Student: The target is large ribosomal subunit protein bL21 from Bacillota: MYAIIETGGKQYKVQEGDVLKVEKLKADVDSVVKIDKVLAISSDDGFVVGKPYVDGAYVEAKVLEHAKDKKIIVFTYKSKTGYHRKLGHRQWYTKIQITKIAK

The starting nanobody binder is: EVQLLESGGGEVQPGGSLRLSCAASGFTVSDSFMSWYRQAPGKQREWVSVITPMGITMYAESVKGRFTISRDNAKNTLYLQMSSLRAEDTAVYYCAKYDVDGPPRETRDPDYWGQGTLVTVKP

Predicted starting complex, target first:
Amino acid sequence: MYAIIETGGKQYKVQEGDVLKVEKLKADVDSVVKIDKVLAISSDDGFVVGKPYVDGAYVEAKVLEHAKDKKIIVFTYKSKTGYHRKLGHRQWYTKIQITKIAK
Amino acid sequence: EVQLLESGGGEVQPGGSLRLSCAASGFTVSDSFMSWYRQAPGKQREWVSVITPMGITMYAESVKGRFTISRDNAKNTLYLQMSSLRAEDTAVYYCAKYDVDGPPRETRDPDYWGQGTLVTVKP
């Protein structure tokens, strides 16, 4: 069983047991969050699409960690003879494990 | 007005490949859930694959690893690349669109269908 979920303005294809990085969530590590913005479900019984969400569907996910992503390298021009690289900008994410897909 | 025109069907040997196209008009392909369905002789129409507006793809288990759904936004066209074709893949293939507007509800049926294109996998 697969679902397409929406969180943090982004969409993710998930199944139970998947570990993925999503936009930062306001939930404590080791807590379980419910994601009810489910756009579609694929199962042995076929395919269901929501308009915009599948009614009554949800995903439960365990919060594993909150962390910063890899550095983003920004090129800037500080002189006529070269350019400077700006280091250190990192974006927060939340790592989750999908524990349940329910319809 | 929404229109979906499939093409690229034909006869192919087992193990062969074929690419289906679905030219869309009246809407932007990348704004909708777009699907391929098929109907074999004497059987009910069955879902094959979907691509979402964000480009996420899903496949029926029977075609996973052999078929690839894609789109070309500049041409407003949906594709189904079929490979490793088998006799059980013989069917009329349909392009389909789901409406994104309207009251919230779940649906198993697309809102718009093309006329279909026949794929025959010869023995």

Tutor: All structures and outcomes here are computed predictions, untested by experiment.

Student: The first round changes D to E at position 111, in CDR3, where aspartate forms a salt bridge with target K51. What happens?

Tutor: Predicted binding is weaker, so the starting design remains the current lead. The variant cannot be placed reliably on the target. Since the charge is unchanged, side-chain length probably matters.

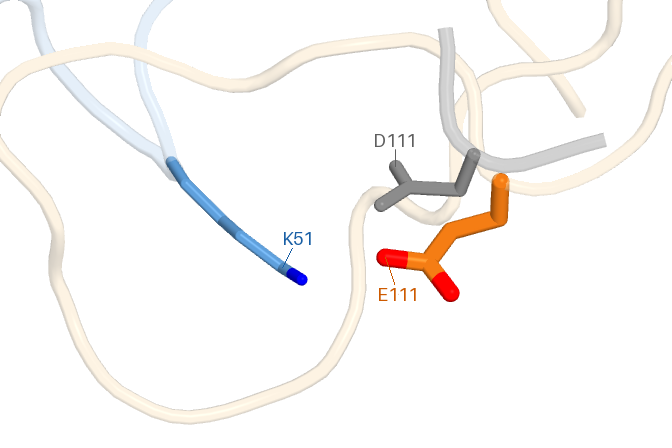
D to E at position 111, with the old side chain gray, the new one orange and target K51 blue. Dashes in these pictures mark polar contacts in a single prediction; only those that persist from model to model count as bonds in the text.

Student: What about P to G at position 104, where proline grazes target K51?

Tutor: Predicted affinity rises, making this the current lead. Glycine also just grazes K51, but binder R105 no longer sits near that lysine. A more flexible loop may let the two positive charges separate.

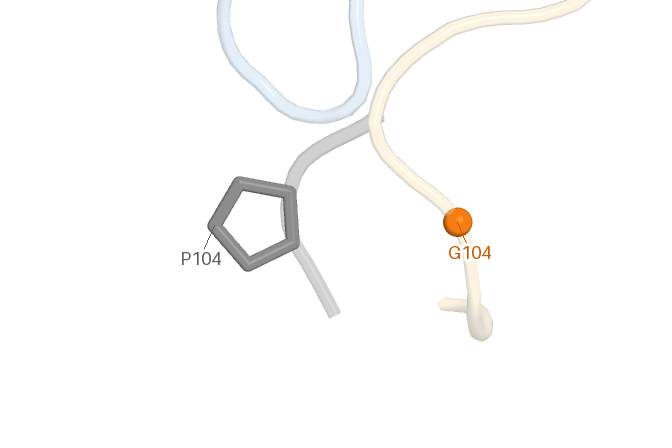
P to G at position 104, with the old binder overlaid on the new pose.

Student: And E to W at position 106? Glutamate lies against target V48 and V54, hydrogen-bonds to the D55 backbone and forms a salt bridge with K103.

Tutor: The replacement is predicted to be tolerated, but isn't kept. Tryptophan retains both valine contacts and loses the polar ones, while binder R108 now sits near the like-charged target K103. The broad ring may compensate through hydrophobic contact.

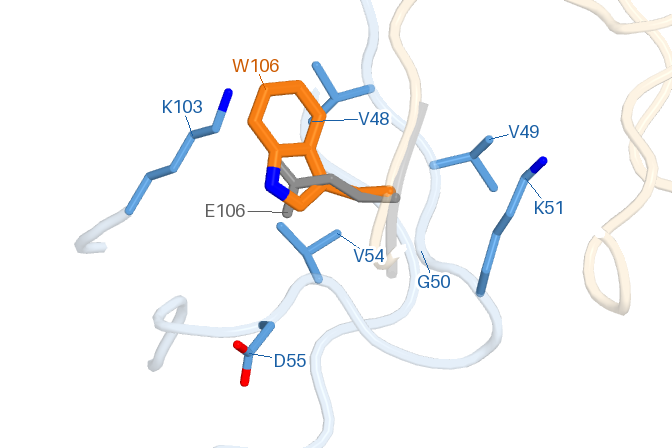
E to W at position 106, with target V48, V54, D55 and K103.

Student: How does P to T at position 103 fare? Proline has a backbone hydrogen bond to target K51.

Tutor: It ties with the current lead, so proline stays. Threonine bonds to K51 backbone to backbone, which probably makes the side chain secondary.

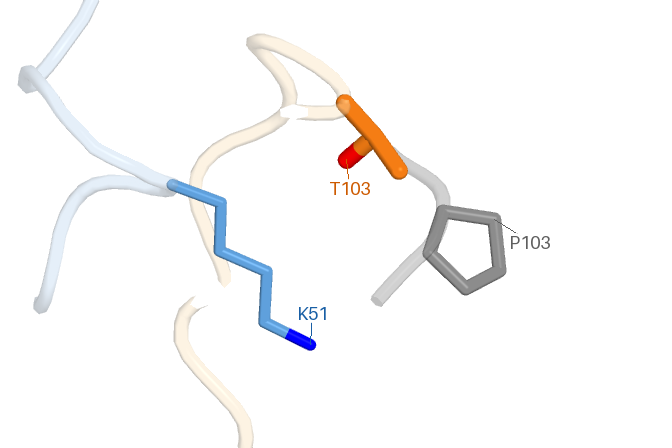
P to T at position 103 near target K51, with the old binder overlaid on the new pose.

Student: In CDR2, what about M to L at position 58? Methionine rests against target I4, K13, S42 and F47.

Tutor: Predicted affinity holds steady, and methionine stays. Leucine trades target S42 for Y2 and keeps the rest, suggesting that another aliphatic side chain can fill this patch.

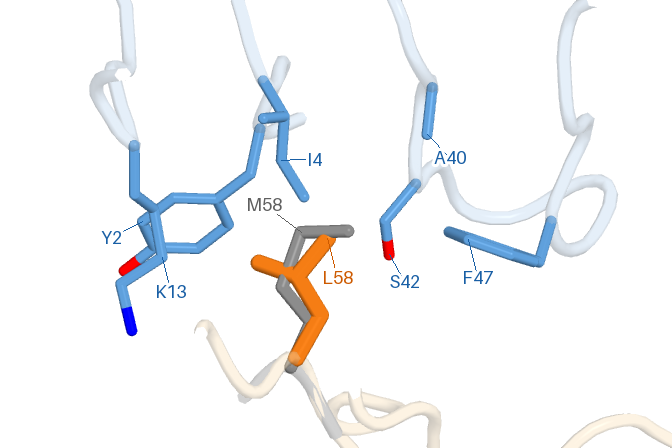
M to L at position 58, with target Y2, I4, K13, S42 and F47.

Student: And I to Q at position 56, where isoleucine contacts target I4, Q11 and K13?

Tutor: It comes out behind in the prediction. Glutamine only skims those residues and Y12, although binder F33 gains contact with target F47. A polar amide seems poorly suited to packing here.

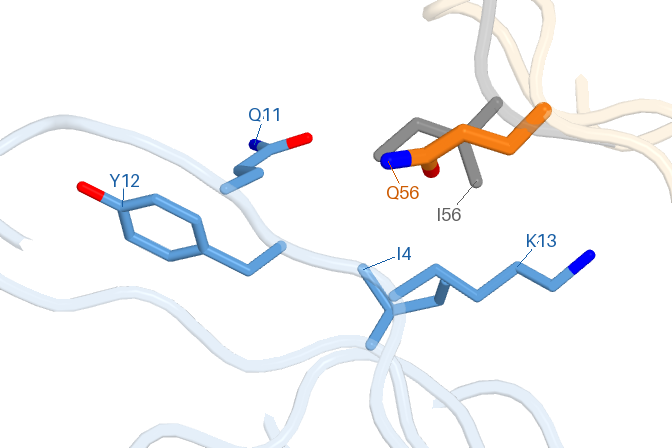
I to Q at position 56, with target I4, Q11, Y12 and K13.

Student: This round changes G to L at position 104, where glycine lightly touches target K51. The result?

Tutor: It is inferior by the score. Leucine hardly touches K51 either, and binder E106 loses its bond to the target D55 backbone. Glycine may permit a loop shape that both leucine and proline hinder.

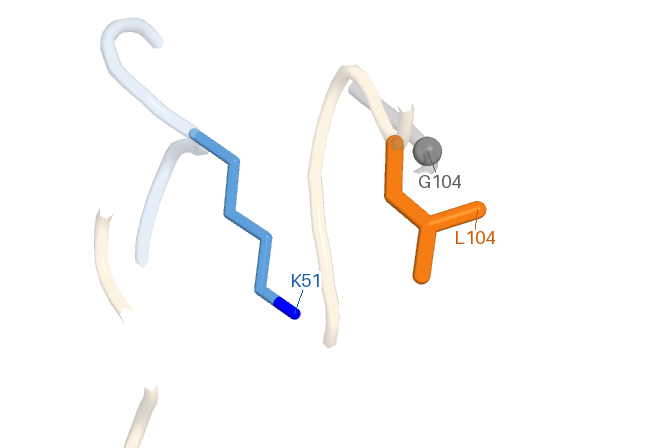
G to L at position 104, with target K51.

Student: What of E to L at position 106, where glutamate engages target V48, V54, D55 and K103?

Tutor: Predicted affinity falls. Leucine keeps the valine contacts but loses both polar links, and binder R108 leaves target V48. Unlike tryptophan, leucine may be too small to compensate.

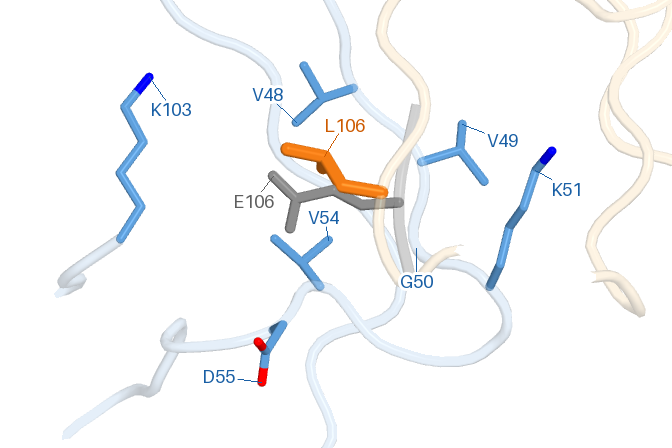
E to L at position 106, with target V48, V54, D55 and K103.

Student: And E to I at position 106, starting from those same glutamate contacts?

Tutor: This is predicted to be damaging, so glutamate stays. Isoleucine retains only target V54. It cannot make the polar links, and branching near the backbone may keep it from V48.

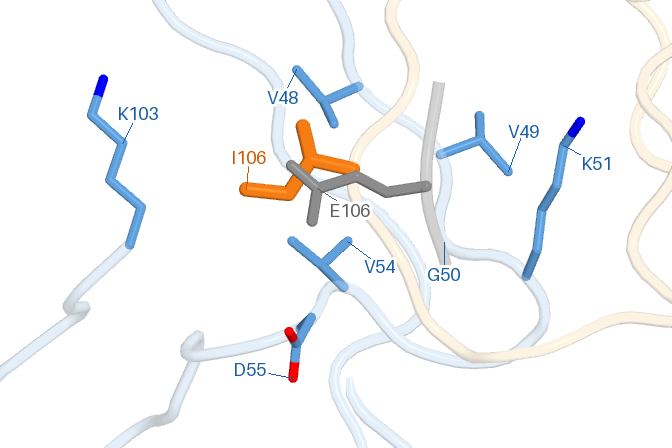
E to I at position 106, with target V48, V54, D55 and K103.

Student: How about I to R at position 56, where isoleucine sits against target I4, Q11 and K13?

Tutor: Predicted binding is far weaker. No reliable binding arrangement emerges, so the reason is a guess: a long, positive side chain could crowd the site and repel target K13.

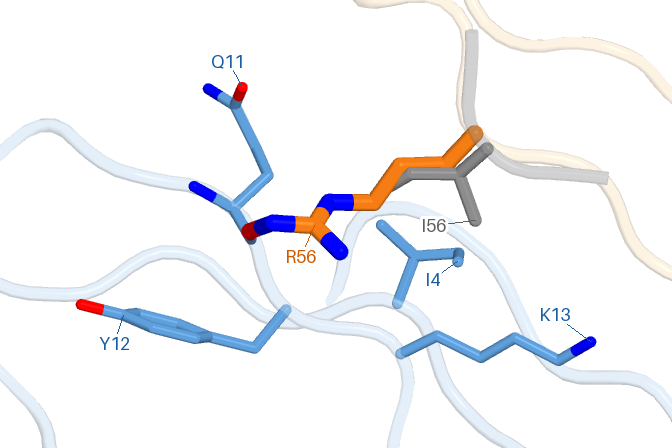
I to R at position 56, with target I4, Q11, Y12 and K13.

Student: What does T to V at position 52 do? Threonine just brushes target I4.

Tutor: The prediction is essentially level, and threonine stays. Valine settles against I4, and binder I56 gains target Y12, yet the added packing brings no clear benefit.

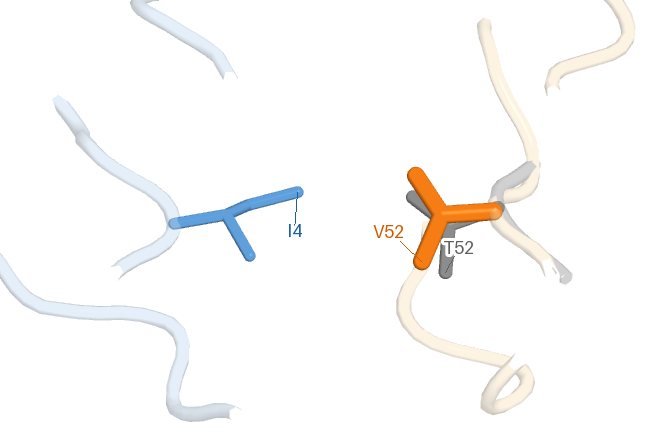
T to V at position 52, with target I4.

Student: And M to H at position 58, where methionine meets target I4, K13, S42 and F47?

Tutor: It is inferior to the current lead by the score. Histidine contacts only target Y2 and K13, while binder W47 and Y98 lose target S42 and F47, respectively. A rigid, polar ring probably disturbs a hydrophobic cluster that accepts methionine or leucine.

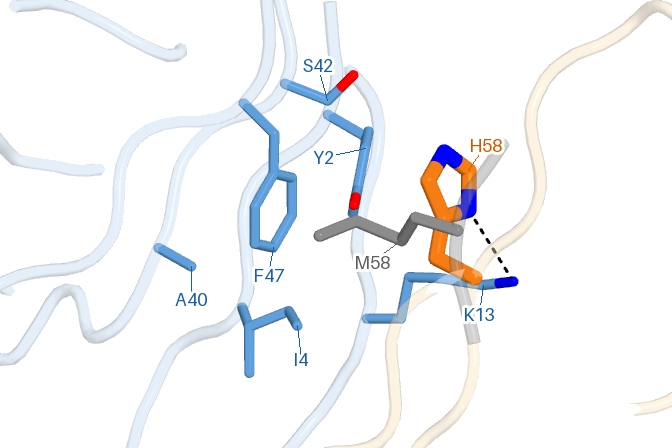
M to H at position 58, with target Y2, I4, K13, S42 and F47.

Student: What about I to V at position 56, again starting from contacts with target I4, Q11 and K13?

Tutor: Predicted affinity rises sharply, and this becomes the current lead. Valine keeps those contacts. Binder F33 gains target L39, and binder T52 meets target I4 and hydrogen-bonds to Q11, though binder T57 loses its backbone bond to target K13. A smaller, still nonpolar side chain may let its neighbors settle closer.

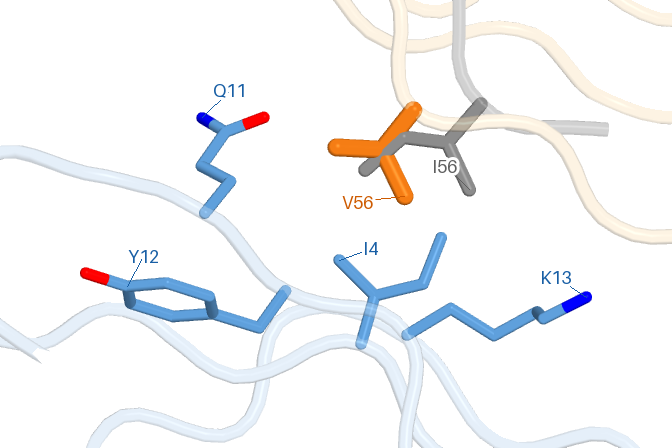
I to V at position 56, with target I4, Q11, Y12 and K13.

Student: And P to N at position 53, where proline makes no consistent target contact?

Tutor: It comes out ahead in the prediction and becomes the current lead. Asparagine hydrogen-bonds to target Q11, while binder R105 loses a salt bridge with target D55. The new bond or relief from proline's rigidity could explain the gain.

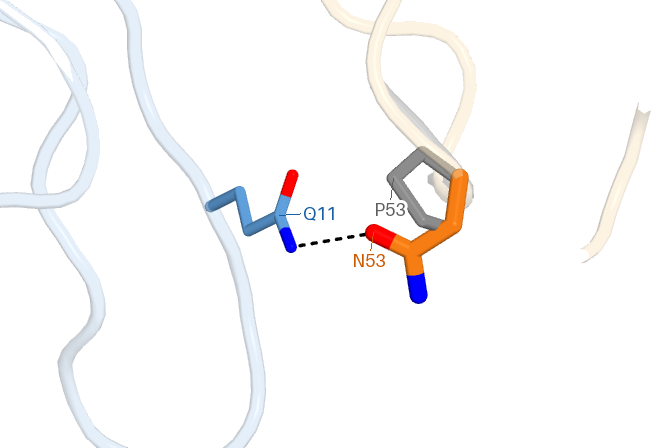
P to N at position 53, with target Q11.

Student: This round changes T to E at position 57, where threonine grazes target K13. What follows?

Tutor: Predicted binding is about the same, so threonine stays. Glutamate also only skims K13, apparently forming no useful charge pair.

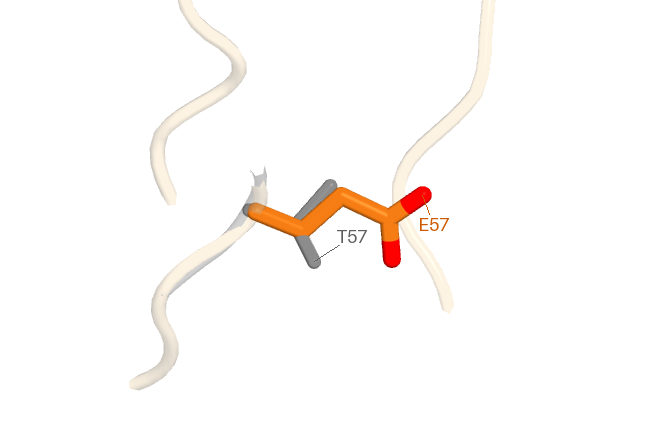
T to E at position 57 of the binder.

Student: How does N to Q at position 53 fare, given asparagine's hydrogen bond to target Q11?

Tutor: It is predicted to be tolerated, without displacing the current lead. Glutamine scarcely touches Q11, suggesting that removing proline matters more than the bond itself.

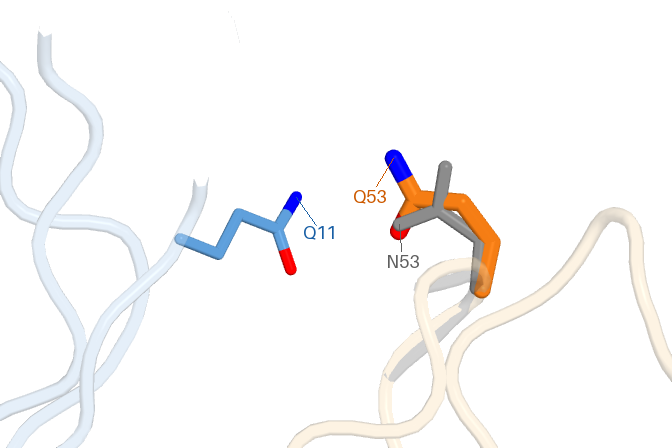
N to Q at position 53, with target Q11.

Student: And Y to N at position 59, where tyrosine brushes target S42?

Tutor: Predicted affinity hardly moves, and tyrosine stays. Asparagine has no lasting target contact, so that light touch probably contributes little.

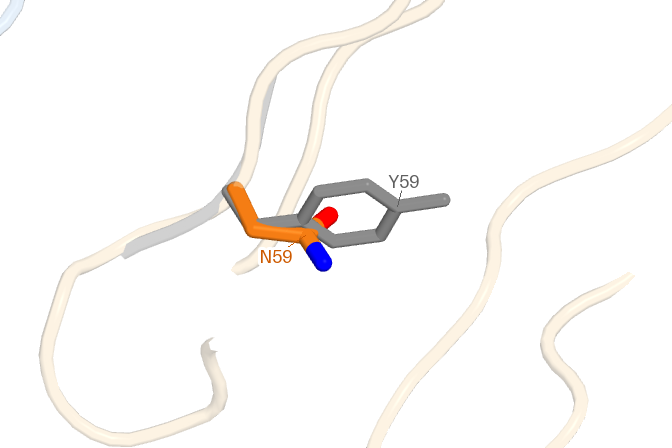
Y to N at position 59 of the binder.

Student: Which design ranks highest overall?

Tutor: The one combining P to G at position 104, I to V at position 56 and P to N at position 53. It is far superior to the start by the score, with a confidently modelled interface. Its sequence is: EVQLLESGGGEVQPGGSLRLSCAASGFTVSDSFMSWYRQAPGKQREWVSVITNMGVTMYAESVKGRFTISRDNAKNTLYLQMSSLRAEDTAVYYCAKYDVDGPGRETRDPDYWGQGTLVTVKP

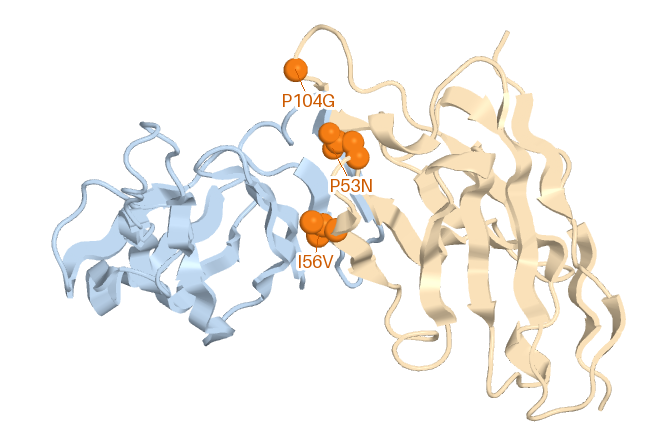
The whole final complex, with the target pale blue, the binder pale orange and side chains differing from the start as orange spheres.

Student: What does this target want from a binder?

Tutor: The predictions favor hydrophobic cover for target F47 and V49, supplied by binder F33, W47, V50 and Y98. Beside target I4, they favor small, nonpolar valine at binder position 56 and methionine or leucine at 58. Binder T52 and N53 hydrogen-bond to target Q11, although glutamine serves about equally at 53.

In CDR3, backbone bonds hold target V49 and K51. Here the predictions favor glycine at 104, aspartate at 111 paired with target K51, and glutamate at 106 paired with target K103, with tryptophan a tolerated alternative at 106. They argue against glutamine and especially arginine at 56, histidine at 58, proline at 53, proline or leucine at 104, leucine or isoleucine at 106, and the longer glutamate at 111.